Single-residue replacements in a minibinder against a DUF402 domain-containing protein

Target, a DUF402 domain-containing protein: MPDETPTVPGTPVLVNFRKWDGREHWQEPTTYLGTDEHGVWLGMRRGTTFHRPGYEVVSQADSVKLASHGGWFATFNGPGHQIQTYVDITTIGDWSRSADGFVFTLVDLDLDIVREHDGRVFIDDEDEFADHQKLFGYPDDVIQAAERDCAYVFDAVGARAEPFSGRPDDWMTQLLADV

Starting binder: MTPEEKKRHKEKLFLALRHAKRAAASEKDAKKQQQNNLSVLKAKQKVKHAKTLDELKALARETMRMFESYLGDKLPGDKTAQPHIKALKEVLAG

Modelled complex:
């Protein structure tokens, strides 16, 4: 039986963000880098186009991304990007295959943790999270998990606990070597 | 400014900045898009921590400048932006 996750570096992986009501959110083309105790590591090169309905963005820096085991998805930007670390609070993601490779599907739960290069760490979109609890009717257990995961990630990023310290640099080196 | 007025002003500012974020993300010039996204992000943090009416008024002016900058000549005809412009003017009025 084929594995649910990629095993060969360079394998295409689509990160398929959804909203709670099932509508499409960000669609991010990536490549598989490898797997460690923190989860599955993905790469995106500067110049890659990604999109959501009505919007198209060109990546401004090389990045490595972590599909974690928990309810969060991390992006670590290389030099030139003003945000060093960006973590989306999500549902626990789900792996599947498609005709085009692998897909990692997760529901965006609005809360984000941001670390700037000067070390400042903050939570973003708390107002949107509050509104969407009512608008989408998030179940209580989903709200509680998102709050718990947000608090965990905020503390871990601020404390520079792995994987929010040196580990992403190792994967970035691999991404850049594959050029 | 009462606590209820502060909450109402912050709500207007957050909703306007949410809309400005969408406008910032639509910029085709990659460098300008990155700068616009950062400006919105920082403005949202300032709203979160604002304590005085004067701070909220300054943020309303800053947010209005974002709409003017990001939408340019399209701003007067943008039906989705106009409710936010009105709300920002209400914050400025106190």
């Amino acid at each position: 039986m084929p594995d649910e996750t990629p095993t060969v570096p360079g394998t295409p992986v689509l990160v398929n963000f959804r909203k709670w009501d099932g509508r499409e959110h960000w669609q991010e083309p990536t490549t598989y880098l490898g797997t460690d105790e923190h989860g599955v590591w993905l790469g995106m090169r500067r110049g890659t186009t990604f999109h959501r309905p009505g919007y198209e963005v060109v990546s401004q820096a090389d990045s490595v991304k972590l599909a974690s085991h928990g309810g969060w998805f991390a992006t670590f930007n290389g030099p030139g990007h003003q945000i060093q670390t960006y973590v989306d609070i999500t549902t626990i993601g789900d792996w599947s295959r498609s005709a085009d490779g692998f897909v990692f599907t997760l529901v965006d739960l609005d809360l984000d943790i941001v670390r700037e290069h000067d070390g400042r760490v903050f939570i973003d979109d708390e107002d949107e999270f509050a509104d969407h609890q009512k608008l989408f009717g998030y179940p209580d257990d989903v709200i509680q998990a998102a709050e718990r995961d947000c608090a965990y990630v905020f503390d871990a990023v601020g404390a520079r606990a792995e994987p929010f310290s040196g580990r992403p640099d190792d994967w970035m080196t691999q991404l850049l070597a594959d050029v | 400014m009462t606590p209820e007025e502060k909450k109402r002003h912050k709500e207007k500012l957050f909703l306007a900045l949410r809309h400005a974020k969408r406008a910032a993300a639509s910029e085709k010039d990659a460098k300008k898009q990155q700068q616009n996204n950062l400006s919105v992000l920082k403005a949202k943090q300032k709203v979160k921590h604002a304590k005085t009416l004067d701070e909220l008024k300054a943020l309303a002016r800053e947010t209005m400048r974002m709409f003017e900058s990001y939408l340019g000549d399209k701003l007067p005809g943008d039906k989705t932006a106009q409710p936010h412009i009105k709300a920002l003017k209400e914050v400025l009025a106190g």

All structures and binding changes were computed, not measured in the laboratory.

Step 1. Binder glutamate 11, in helix 1, was changed to arginine. The glutamate had no stable target contact. The replacement was predicted to boost binding greatly, and this variant became the baseline. Arg11 formed a salt bridge with target Asp131, suggesting that positive charge suited this acidic target helix.

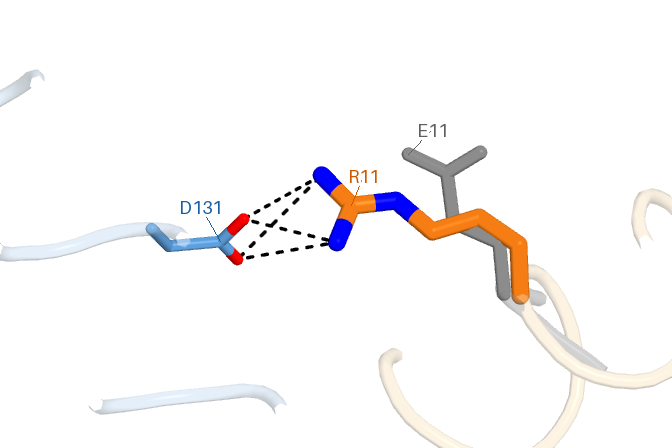
Binder glutamate 11 (old side chain, gray) to arginine (new, orange), with target Asp131 (blue). Dashes in these pictures mark polar contacts in a single prediction; the discussion ignores those that don't recur across predictions.

Step 2. In helix 2, binder leucine 41, which rested against target Phe122 and Asp124, was changed to tryptophan. The modelled interaction became much weaker, and leucine was retained. No reliable bound arrangement emerged; the indole ring may have been too bulky for the site.

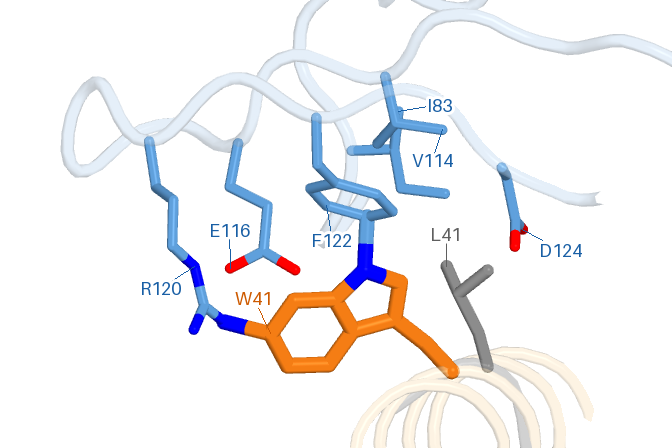
Binder leucine 41 to tryptophan, with target Ile83, Val114, Phe122 and Asp124 among the residues drawn.

Step 3. Binder arginine 18, in helix 1, was changed to lysine. The arginine had formed salt bridges with target Asp127, Glu128 and Asp131. Predicted binding was sharply reduced, so arginine stayed. The variant could not be placed with confidence. Since the charge was preserved, arginine's reach and broad hydrogen-bonding tip probably mattered.

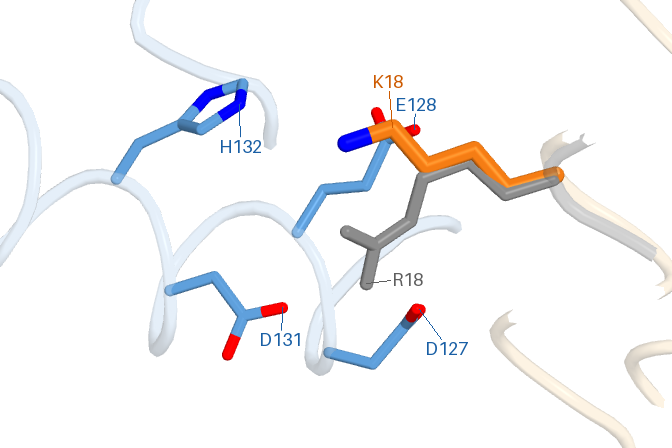
Binder arginine 18 to lysine, overlaid on the baseline pose, with target Asp127, Glu128, Asp131 and His132.

Step 4. Binder lysine 48, a helix 2 residue paired with target Glu126, was changed to threonine. This was predicted to be very harmful and was not kept. The binding mode became uncertain, plausibly because short, neutral threonine could not sustain the salt bridge.

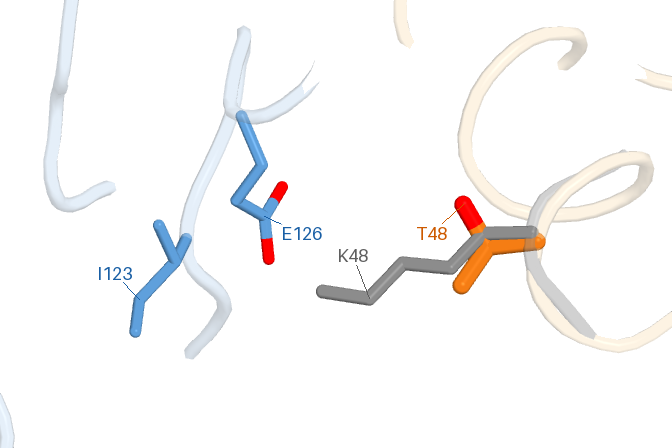
Binder lysine 48 to threonine, overlaid on the baseline pose, with target Ile123 and Glu126.

Step 5. Binder glutamine 33, in helix 2, was changed to isoleucine. The glutamine had hydrogen-bonded to the backbone of target Glu56. The modelled interaction weakened, and the baseline stood. Ile33 made no persistent target contact, and its lack of a hydrogen-bonding side chain was the likely cause.

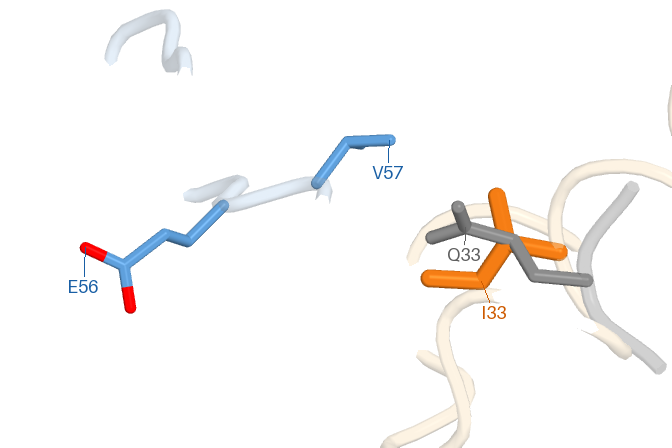
Binder glutamine 33 to isoleucine, with target Glu56 and Val57.

Step 6. Binder leucine 38, which lay against target Gln82 and Ile83 from helix 2, was changed to serine. The replacement was predicted to diminish binding greatly and was dropped. No dependable pose was obtained; small, polar serine presumably left this target loop poorly covered.

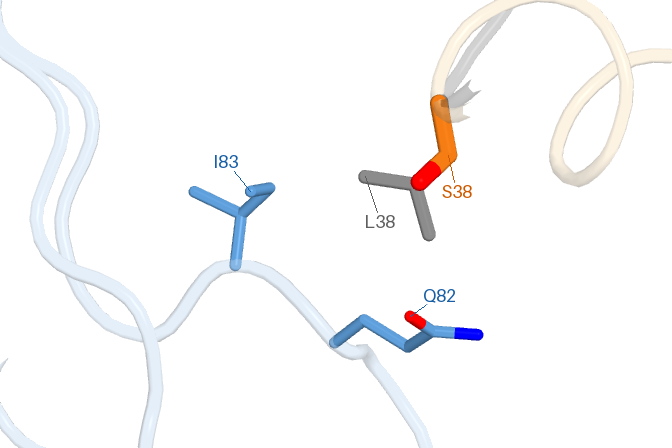
Binder leucine 38 to serine, overlaid on the baseline pose, with target Gln82 and Ile83.

Step 7. Binder leucine 38, in contact with target Gln82 and Ile83, was next changed to glutamine. Predicted binding fell steeply, and leucine remained. The complex was again poorly defined. Glutamine is near leucine in size, so the loss pointed to a need for nonpolar character.

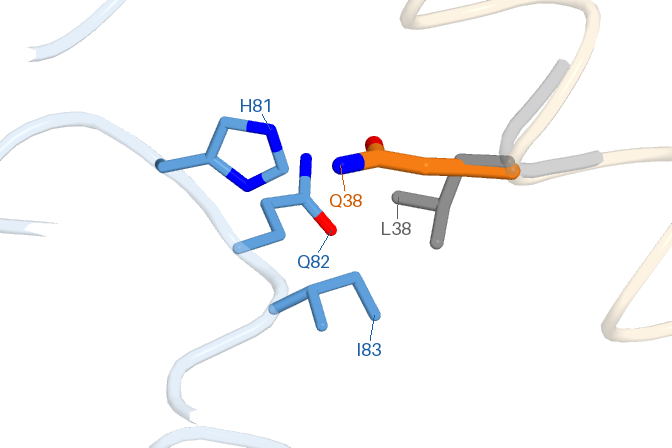
Binder leucine 38 to glutamine, overlaid on the baseline pose, with target His81, Gln82 and Ile83.

Step 8. Binder arginine 22, in helix 1, was changed to glutamate. The arginine only grazed target Tyr55 and, in the starting design, had lain near target Arg52. Predicted binding improved, and Glu22 joined Arg11 in the baseline. The glutamate formed a salt bridge with Arg52, and both packed against and hydrogen-bonded to Tyr55. Turning charge repulsion into attraction probably contributed.

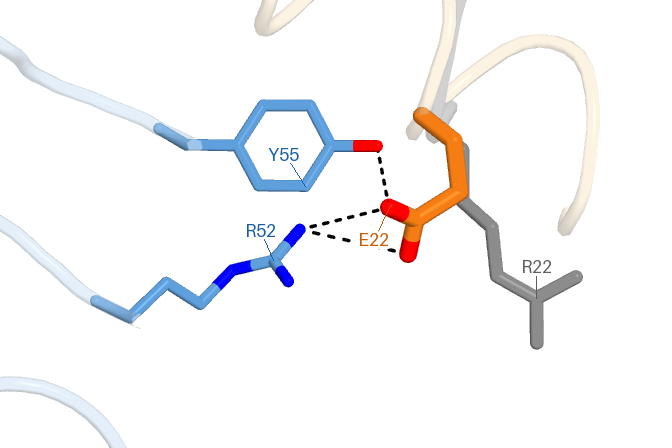
Binder arginine 22 to glutamate, with target Arg52 and Tyr55.

Step 9. Binder alanine 25, a helix 1 residue touching target Tyr55, was changed to leucine. The modelled interaction grew stronger, and the replacement was carried forward. Leu25 reached target Trp26 as well as Tyr55. Fuller packing on these aromatic residues apparently outweighed the loss of salt bridges from binder Arg18, Lys21 and Lys42 to target Glu128, Asp125 and Glu116, respectively.

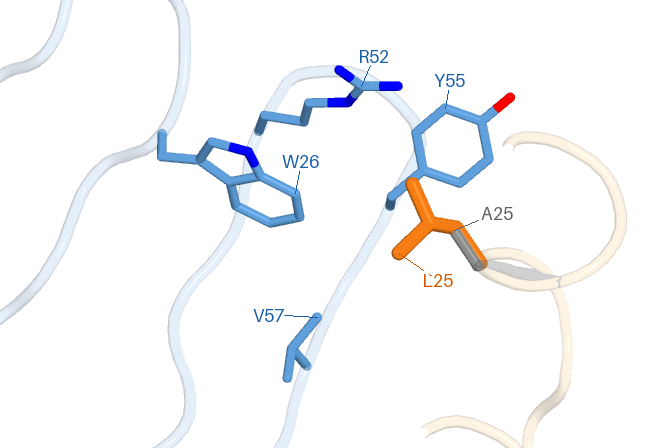
Binder alanine 25 to leucine, with target Trp26, Arg52, Tyr55 and Val57.

Step 10. Binder leucine 38, still against target Gln82 and Ile83, was changed to isoleucine. Predicted binding was essentially unchanged, and the baseline kept leucine. Ile38 touched the same residues, suggesting that the loop tolerated different branching in a hydrophobic side chain of equal size.

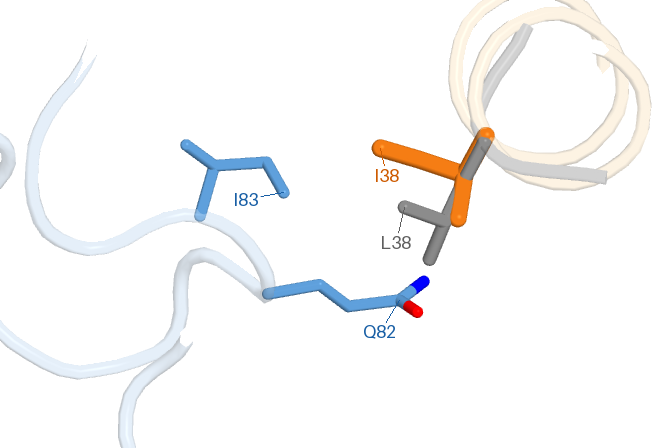
Binder leucine 38 to isoleucine, with target Gln82 and Ile83.

Step 11. Binder glutamine 33, which hydrogen-bonded to the target's Glu56 backbone and touched its Val57, was changed to tryptophan. This was predicted to be harmful and was set aside. Trp33 lay against target Trp26 and Val57 without the hydrogen bond. Among other shifts, binder Gln34 moved from target Gln60 to His81, binder Glu22 lost its packing on target Tyr55, and binder Lys42 regained target Glu116. The new contacts seemingly could not make up for the backbone bond.

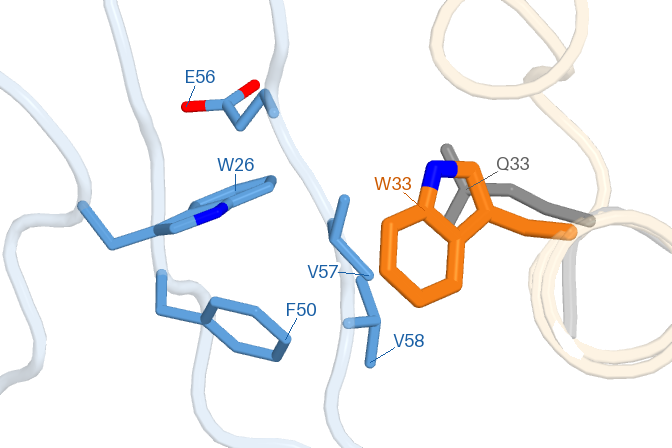
Binder glutamine 33 to tryptophan, with target Trp26, Phe50, Glu56, Val57 and Val58.

Step 12. Binder leucine 25, seated on target Trp26 and Tyr55, was changed to valine. Predicted binding was reduced, so leucine stayed. Val25 kept both partners, and binder Lys42 recovered its salt bridge with target Glu116. The contacts alone did not explain the loss, although shorter valine may have covered the rings less fully.

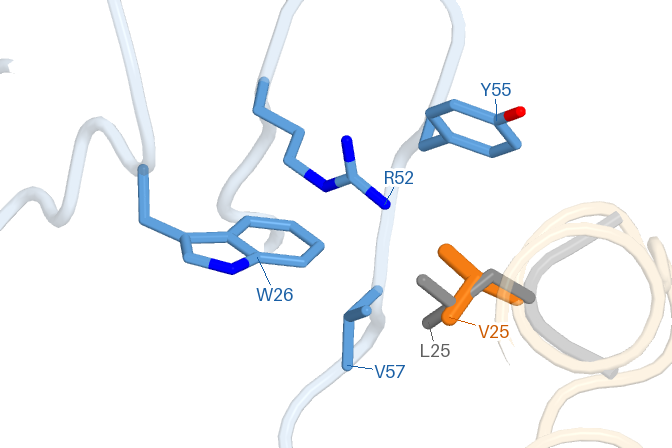
Binder leucine 25 to valine, with target Trp26, Arg52, Tyr55 and Val57.

Step 13. Binder leucine 38, packed against target Gln82 and Ile83, was changed to methionine. The replacement was predicted to be harmless but offered no clear gain and was not adopted. Met38 preserved both contacts, consistent with a preference for medium-sized nonpolar side chains of varied shape.

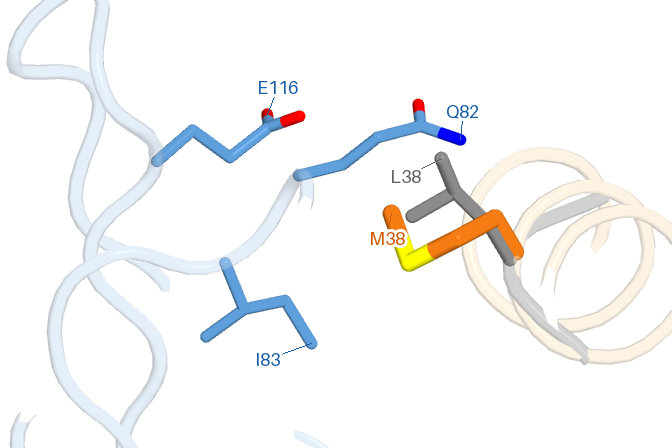
Binder leucine 38 to methionine, with target Gln82, Ile83 and Glu116.

Step 14. Binder alanine 30, which touched target Val58, was changed to proline. The modelled interaction stayed about as strong, and alanine was retained. Pro30 also met Val58. Its position early in helix 2, where proline disrupts little backbone hydrogen bonding, may explain the tolerance.

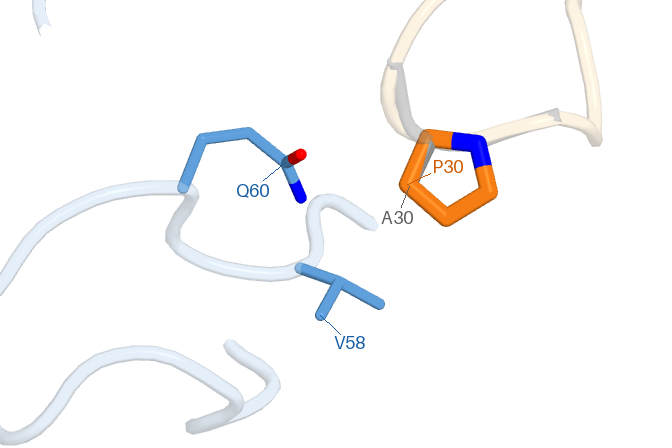
Binder alanine 30 to proline, with target Val58 and Gln60.

Step 15. Binder leucine 25, against target Trp26 and Tyr55, was changed to arginine. This was predicted to diminish binding, and the baseline stood. Arg25 still touched both aromatic residues but brought positive charge close to target Arg52. Repulsion there may have outweighed the restored salt bridges from binder Arg18 and Lys21 to target Glu128 and Asp125.

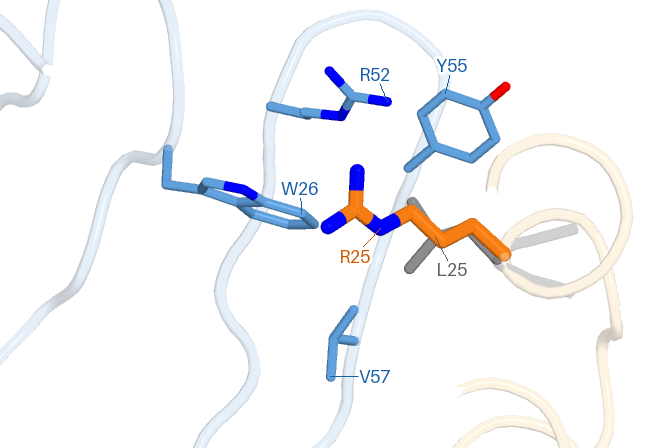
Binder leucine 25 to arginine, with target Trp26, Arg52, Tyr55 and Val57.

Step 16. Binder arginine 18, which bridged target Asp127 and Asp131 and leaned on Glu128, was changed to leucine. The modelled interaction became far weaker, and arginine was kept. Leu18 merely brushed target Glu128, and the missing salt bridges probably accounted for the decline.

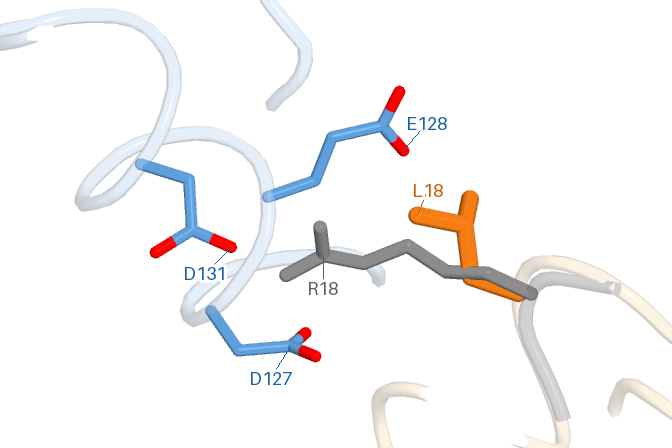
Binder arginine 18 to leucine, with target Asp127, Glu128 and Asp131.

Step 17. Binder aspartate 73, a loop residue without lasting target contact, was changed to glutamate. Predicted binding was about the same, and aspartate remained. Glu73 did not engage the target either, so this conservative replacement likely had little to act on.

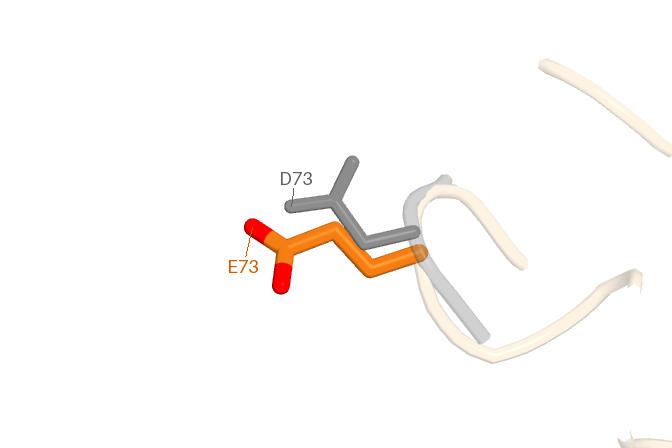
Binder aspartate 73 to glutamate, with no target residue near enough to be drawn.

The best design overall was the baseline set in step 9, which combined glutamate 11 to arginine, arginine 22 to glutamate and alanine 25 to leucine. Its interface was confidently modelled, and its predicted binding was far stronger than that of the starting binder.

Final binder: MTPEEKKRHKRKLFLALRHAKEAALSEKDAKKQQQNNLSVLKAKQKVKHAKTLDELKALARETMRMFESYLGDKLPGDKTAQPHIKALKEVLAG

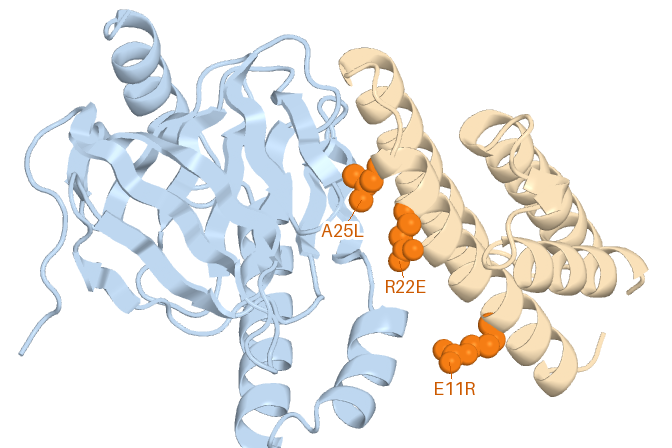
The final complex, with the target pale blue, the binder pale orange and side chains differing from the start as orange spheres.

Taken together, the predictions favored positive charge facing the target's acidic stretch from Asp124 to Asp131, supplied by binder Arg11, Arg18, Lys44 and Lys48. Near target Arg52 the preference reversed: glutamate outperformed arginine at binder position 22, although only its packing on target Tyr55 persisted in the final model. Nonpolar contact was best served by binder Leu25 on target Trp26 and Tyr55, binder Leu41 on target Phe122, and leucine, isoleucine or methionine at binder position 38 against target Gln82 and Ile83. Binder Gln33 and Gln45 hydrogen-bonded to the target backbone, though Gln45, like Lys44, was never varied.

On the binder, the predictions argued against lysine or leucine at position 18, threonine at 48, tryptophan at 41, polar residues at 38, hydrophobic residues at 33, and smaller or positively charged residues at 25. Proline at 30 and glutamate at 73 were predicted to make little difference.